The target is a DUF3168 domain-containing protein from Budvicia aquatica.

Target sequence: MIELQVKAELEKLTGLEVYPLSRPDDINECIVYIPISDPAVETGFVRTGLVALRLQVDFYCIDYEEARAHDRAVWNAWKNITHGKIGAKSVQYVTRGGKIERRYSDASPSGIFCISRDFIIYHDEDSE

Starting nanobody, numbered sequentially along the chain: EVQLVESGGGLVQAGGSLRLSCVASGITFEDDNVAWYRQPPGNERDWVATIFKEFTHYADSVKGRFTVSRDNAKNTLYLQMNSLEPEDTATYYCWDDDYDIWGQGTLVTVSS

Modelled complex:
């Protein structure tokens, strides 16, 4: 599963724990990944053998600038992939989508910052 | 005119060290997201390290051997490369994400 390779890569790049779908209650600093869609990539009547995985990546930090640094580092690592890999999985290329920045207020004056970024990872359909 | 100029490349034996510099003119690095990339002969350009403010990130292949740093007073980005291996042979490029500009590169050759 390419998502598991992405999880491992994000952990190595950032040093943060990475969770699927949602942030655990007691964890203020982590990454969450959310698969949004994975349509097959076709050109006219020809199958390409590629899947376009749209993955939302949420960077949760108590320091806003640190969250920004993680987002930038992940993009820096992936922006030049051309017929490369993420972990053990072949990746043709990655595009970067939009982002949403949020601050979750609670009793703490600093709160928790989240940067949500969409990445589209083009990979081979027969991966696993 | 905005320019990034890399220097410090050369020939070094395996196990050796080099320090690369990237001097910016026409802009300030200050708080920019700036990075080192490298292009091995005949291959694609690979990410090496990023610095944004005090936060640094490294490619797995260089972690523990390379250190990126910035001197804002000199408007200069550095890459300290230790324990060099032949696989580190490449042209090294400096890149500023905020301006989307590249330097011209400096060649590093690591002999066995």
């Amino acid at each position: 599963m390419i998502e598991l390779q992405v999880k491992a890569e994000l952990e190595k790049l950032t040093g943060l724990e990475v969770y699927p779908l949602s942030r655990p209650d007691d964890i203020n600093e982590c990454i969450v990944y959310i698969p949004i869609s994975d349509p097959a990539v076709e050109t006219g009547f020809v199958r390409t053998g590629l899947v376009a995985l749209r993955l939302q990546v949420d960077f949760y930090c108590i320091d806003y600038e640190e969250a920004r640094a993680h987002d930038r580092a992940v993009w820096n690592a992936w922006k030049n992939i051309t017929h490369g890999k993420i972990g053990a999985k072949s990746v043709q290329y990655v595009t970067r989508g939009g982002k949403i920045e949020r601050r979750y207020s609670d009793a703490s004056p600093s709160g928790i910052f989240c940067i949500s970024r969409d990445f589209i990872i083009y990979h081979d359909e027969d991966s696993e | 005119e905005v320019q990034l100029v890399e220097s410090g490349g050369g020939l070094v034996q395996a196990g050796g060290s080099l320090r690369l510099s990237c001097v910016a003119s026409g802009i300030t690095f200050e708080d920019d997201n700036v990075a080192w990339y490298r292009q091995p002969p005949g291959n694609e350009r690979d990410w090496v390290a990023t610095i944004f403010k005090e936060f640094t990130h490294y490619a797995d292949s260089v972690k523990g051997r390379f250190t990126v740093s910035r001197d804002n007073a000199k408007n200069t980005l550095y890459l300290q490369m230790n324990s060099l291996e032949p696989e580190d042979t490449a042209t090294y490029y400096c890149w500023d994400d905020d301006y989307d500009i590249w330097g011209q590169g400096t060649l590093v050759t690591v002999s066995s």

Nothing here is measured in a lab: every structure and every outcome is a computed prediction.

## F52Y

Binder F52, in CDR2, packs against target R68, A69 and R72. With F52Y, the variant is a much better predicted binder than the starting design and becomes the baseline. Tyrosine keeps that packing and adds hydrogen bonds to target E65 and R68. The gain probably comes from the hydroxyl, which lets the same ring engage the charged residues around it.

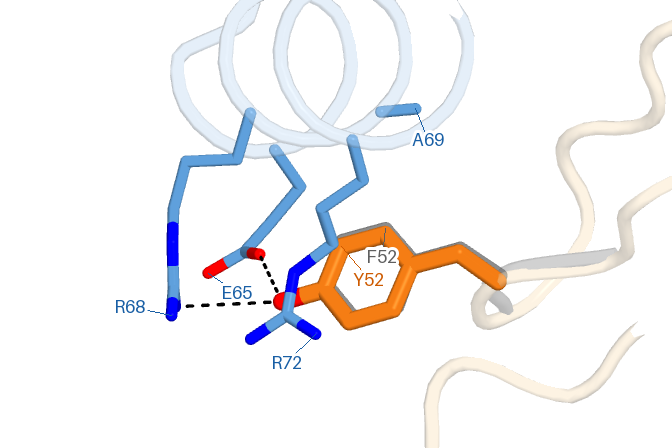
F52Y beside target E65, R68, A69 and R72, with the old side chain in gray, the new one in orange and target residues in blue. Each close-up shows one of several predicted models, with close polar atoms joined by dashes; the text counts only contacts that most of the models share.

## Y52W

Y52W replaces the tyrosine that lies against target R68, A69 and R72 and hydrogen bonds to E65 and R68. The result is a far poorer predicted binder. No reliable binding arrangement emerges, perhaps because tryptophan is too bulky for the site and lacks the hydroxyl.

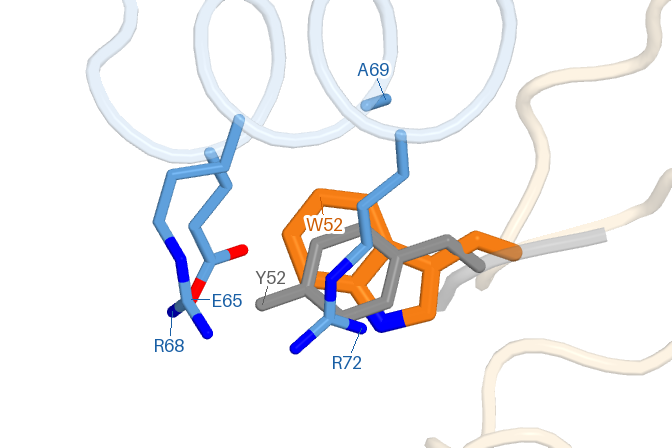
Y52W with target E65, R68, A69 and R72.

## D98Y

In CDR3, binder D98 forms a salt bridge with target R72. D98Y gives a much poorer predicted binder, whose position on the target is uncertain. An aromatic ring can stack on arginine, but here that apparently cannot substitute for a negative charge.

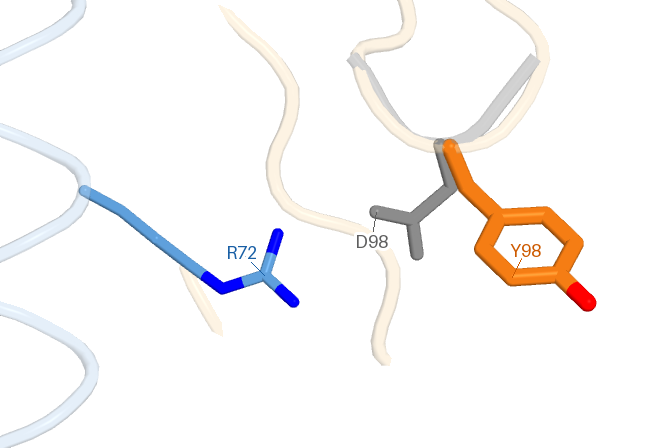
D98Y laid onto the baseline pose, with target R72.

## F55K

Binder F55, in CDR2, rests on target E65, E66 and A69. The F55K variant is a far poorer predicted binder and cannot be placed with confidence. Although lysine might seem suited to two glutamates, the site probably needs a broad ring to cover the alanine and the glutamates' carbon chains.

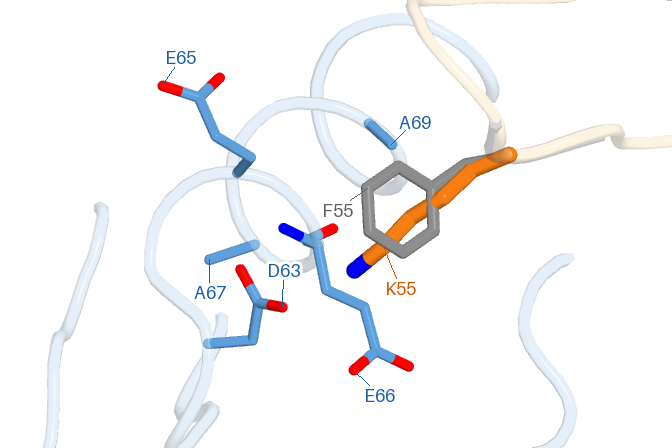
F55K laid onto the baseline pose, with target D63, E65, E66, A67 and A69.

## Y52D

Y52D puts aspartate in place of the ring that contacts target E65, R68, A69 and R72. This makes a much poorer predicted binder, with no dependable pose. Despite the two nearby arginines, aspartate is probably too short to replace the packing, and E65 may repel it.

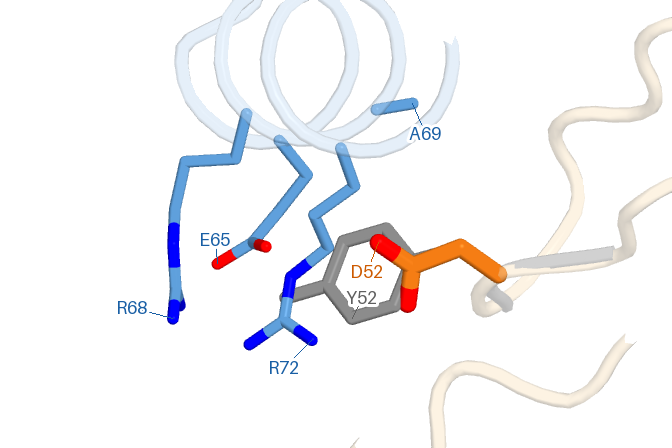
Y52D laid onto the baseline pose, with target E65, R68, A69 and R72.

## D97I

Binder D97 supplies the other CDR3 salt bridge to target R72. With D97I, the design is a far poorer predicted binder, and how it would dock is unclear. Isoleucine offers neither charge nor side-chain hydrogen bonds, which likely leaves the arginine short of a partner.

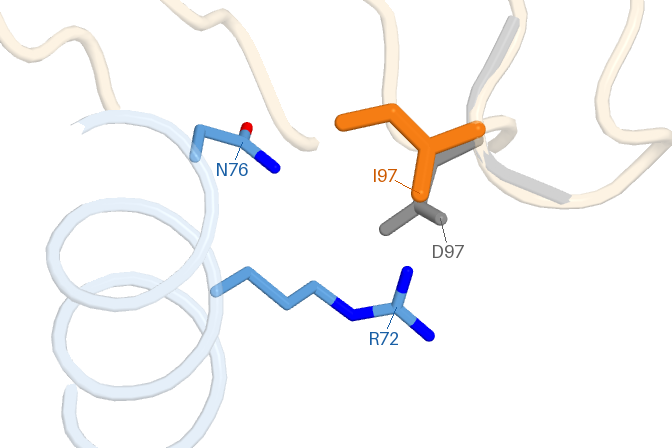
D97I laid onto the baseline pose, with target R72 and N76.

## N33G

Binder N33, in CDR1, packs against target R72 and hydrogen bonds to N76. N33G yields a much better predicted binder, and the baseline now carries N33G/F52Y. Glycine only grazes R72, but binder D97 gains packing on R72 and a hydrogen bond to N76. Removing the side chain seems to make room for D97 to take over its contacts while keeping the salt bridge.

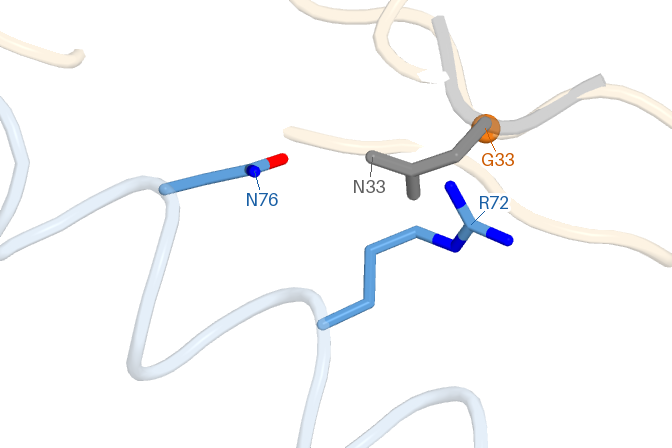
N33G with target R72 and N76.

## Y52R

Y52R exchanges the tyrosine, with its packing and its hydrogen bonds to target E65 and R68, for arginine. The variant is a far poorer predicted binder and has no well-defined placement. Arginine could pair with E65, but it would also bring positive charge close to target R68 and R72, a plausible cost on top of losing the ring.

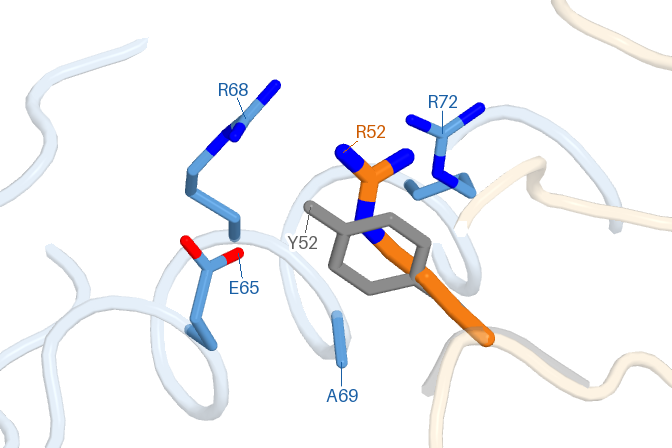
Y52R laid onto the baseline pose, with target E65, R68, A69 and R72.

## D97N

Binder D97 now packs and forms a salt bridge with target R72, and hydrogen bonds to N76. D97N produces a much poorer predicted binder, for which no trustworthy pose is found. Asparagine has nearly the same shape and can still hydrogen bond, so this result, together with D97I, suggests that the charge itself matters.

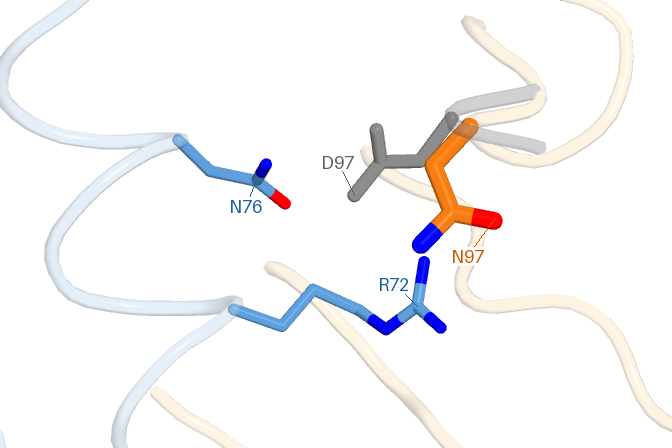
D97N laid onto the baseline pose, with target R72 and N76.

## D98L

D98L swaps the aspartate paired with target R72 for leucine. The outcome is a far poorer predicted binder. L98 makes no lasting contact with the target, and neighboring D97 loses its packing on R72 and its hydrogen bond to N76. As with D98Y, the missing charge is the likely cause, and D98 may also help hold the loop in place.

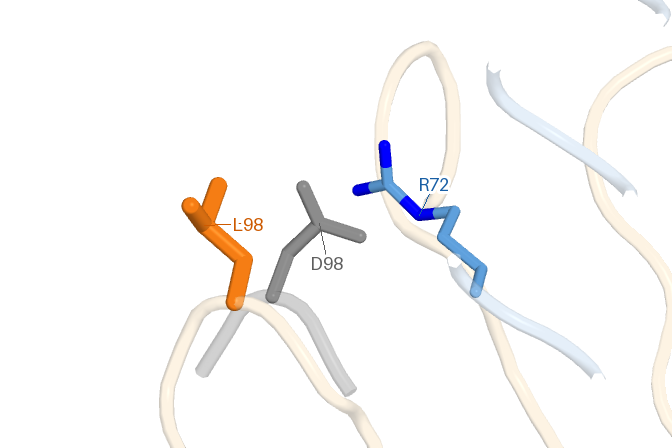
D98L with target R72.

## W95F

Binder W95, in CDR3, lies against target K79. With W95F, the variant is a poorer predicted binder. Phenylalanine still packs on K79, while binder D97 no longer packs on R72. The larger ring may cover the lysine or support the loop better, though the contacts do not settle the reason.

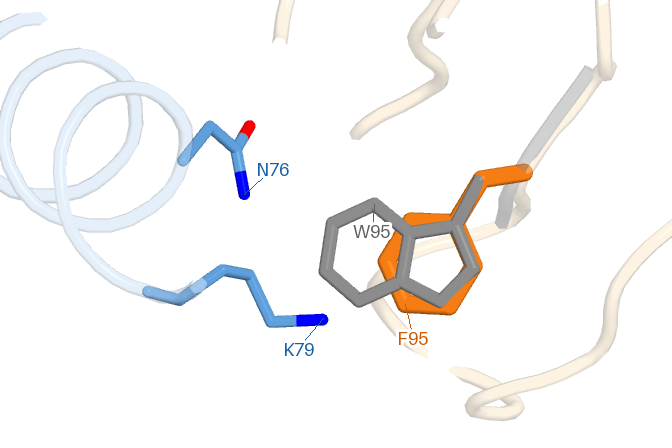
W95F with target N76 and K79.

## T50S

Binder T50, in CDR2, hydrogen bonds to target N76. T50S is about as good a predicted binder as the baseline and is not carried forward. Serine preserves the hydrogen bond, suggesting that a small hydroxyl side chain is enough. Binder D97 loses its packing on R72 here too, so that contact alone seems to count for little.

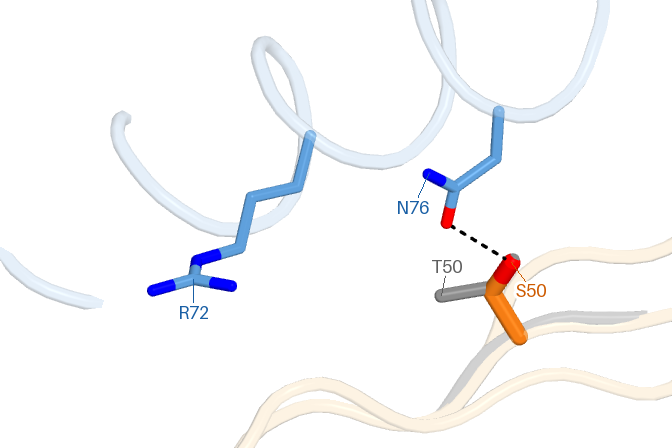
T50S with target R72 and N76.

## T50H

T50H places a ring where threonine hydrogen bonds to target N76. This variant is a much poorer predicted binder. Histidine packs against target A69, R72, A73 and N76 but lacks the hydrogen bond, and binder D97 loses both its own bond to N76 and its packing on R72. The extra bulk probably disrupts the polar contacts around N76.

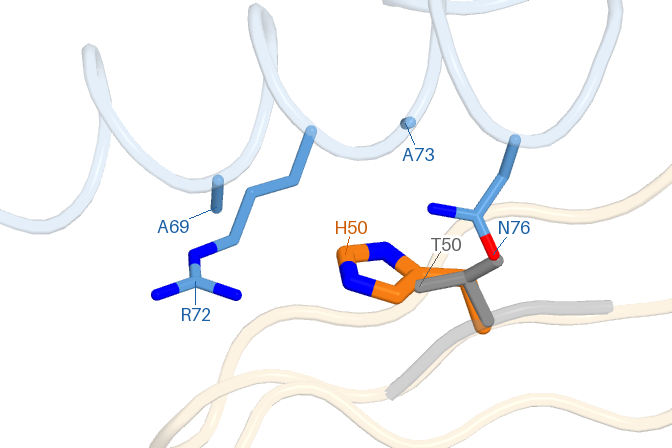
T50H with target A69, R72, A73 and N76.

## G33L

G33L restores a side chain where binder G33 only brushes target R72. It gives a far poorer predicted binder. Leucine packs on R72 and binder W95 gains contact with N76, but binder Y52 and D97 stop packing on R72, and T50 loses its hydrogen bond to N76. Like the original asparagine, leucine appears to occupy space that its neighbors use better.

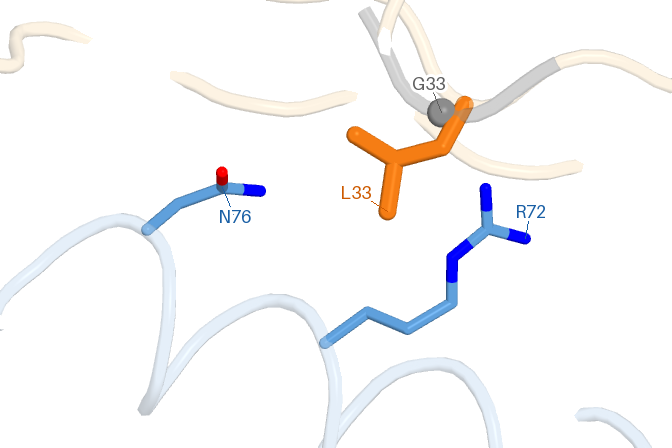
G33L with target R72 and N76.

## Y52G

Y52G removes the side chain that contacts target E65, R68, A69 and R72. The design is a much poorer predicted binder, with no convincing docked arrangement. Unlike at position 33, glycine here presumably leaves a gap that no neighbor can fill.

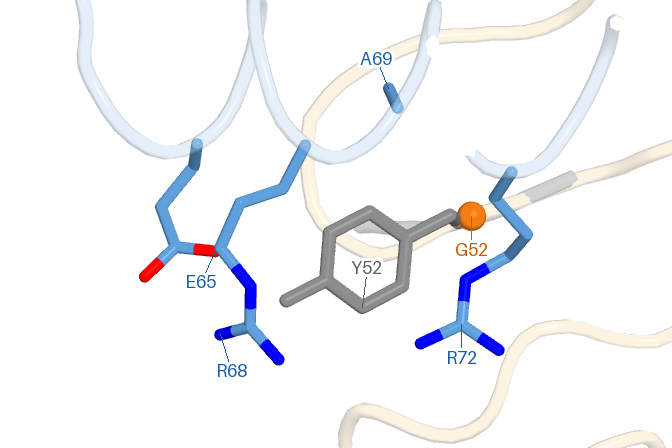
Y52G laid onto the baseline pose, with target E65, R68, A69 and R72.

## Y58L

Binder Y58, in CDR2, has only marginal contact with target L13. Y58L is neither a clearly better nor a clearly poorer predicted binder, so the baseline keeps tyrosine. Leucine makes no consistent target contact, and the position seems to contribute little to the interface.

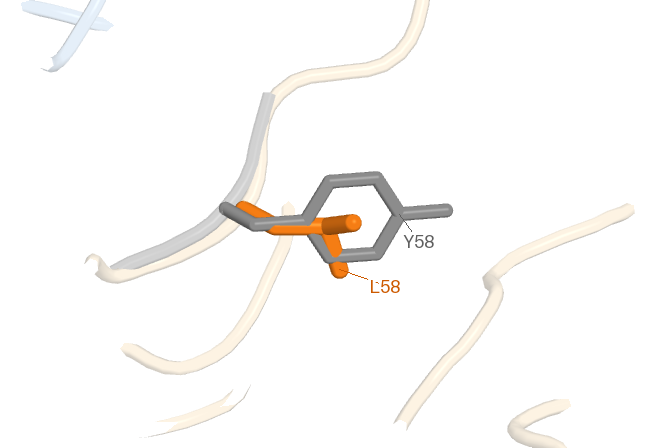
Y58L, with no target residue close enough to be drawn.

## Y52H

Y52H substitutes a smaller polar ring for the tyrosine that packs on target R68, A69 and R72 and hydrogen bonds to E65 and R68. The variant is a far poorer predicted binder, and its placement is unresolved. Histidine probably cannot match the packing of a six-membered ring or the reach of tyrosine's hydroxyl.

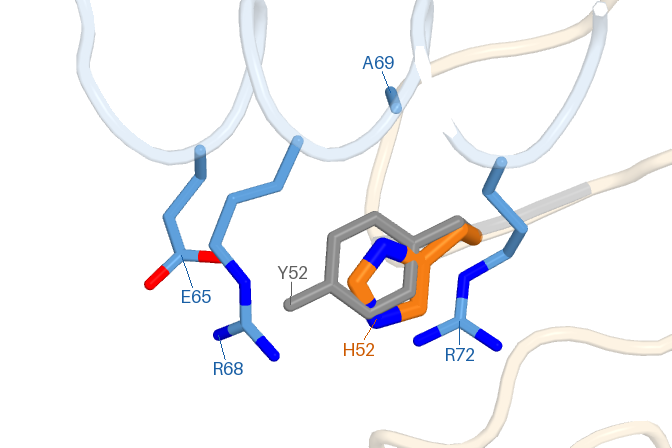
Y52H laid onto the baseline pose, with target E65, R68, A69 and R72.

## The final design

The best design is N33G/F52Y, a much better predicted binder than the starting nanobody, with a confidently modelled interface.

Final sequence: EVQLVESGGGLVQAGGSLRLSCVASGITFEDDGVAWYRQPPGNERDWVATIYKEFTHYADSVKGRFTVSRDNAKNTLYLQMNSLEPEDTATYYCWDDDYDIWGQGTLVTVSS

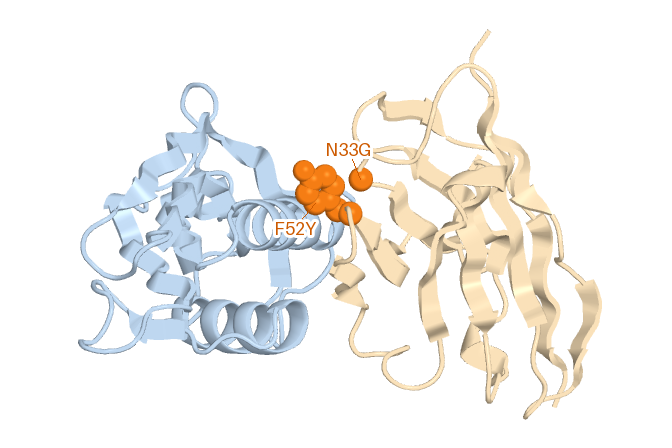
The whole final complex, with the target in pale blue, the binder in pale orange and the N33G and F52Y replacements marked as orange spheres.

## What the target wants

The predictions favor a binder built around the helical target surface from E65 to K79, especially R72 and N76. Target R72 calls for negative charge at both binder positions 97 and 98. Target N76 takes hydrogen bonds from binder D97 and from a small hydroxyl side chain, threonine or serine, at position 50. Glycine at binder position 33 appears to leave room for these contacts.

Aromatic residues flank this polar center. Binder position 52 favors tyrosine, which combines packing with hydrogen bonds to target E65 and R68, and phenylalanine is the only tested alternative that supports a defined pose. Phenylalanine is preferred to lysine at 55, and tryptophan to phenylalanine at 95, while position 58 accepts leucine. Binder Y37 contacts target N76, K79 and N80, W47 contacts L13, N76 and A77, and H57 contacts A69, H70 and A73, but these positions remain untested.

The predictions argue against neutralizing either CDR3 aspartate, adding bulk at 33 or 50, and trading the rings at 52 or 55 for charged side chains, even when an opposite charge lies nearby on the target.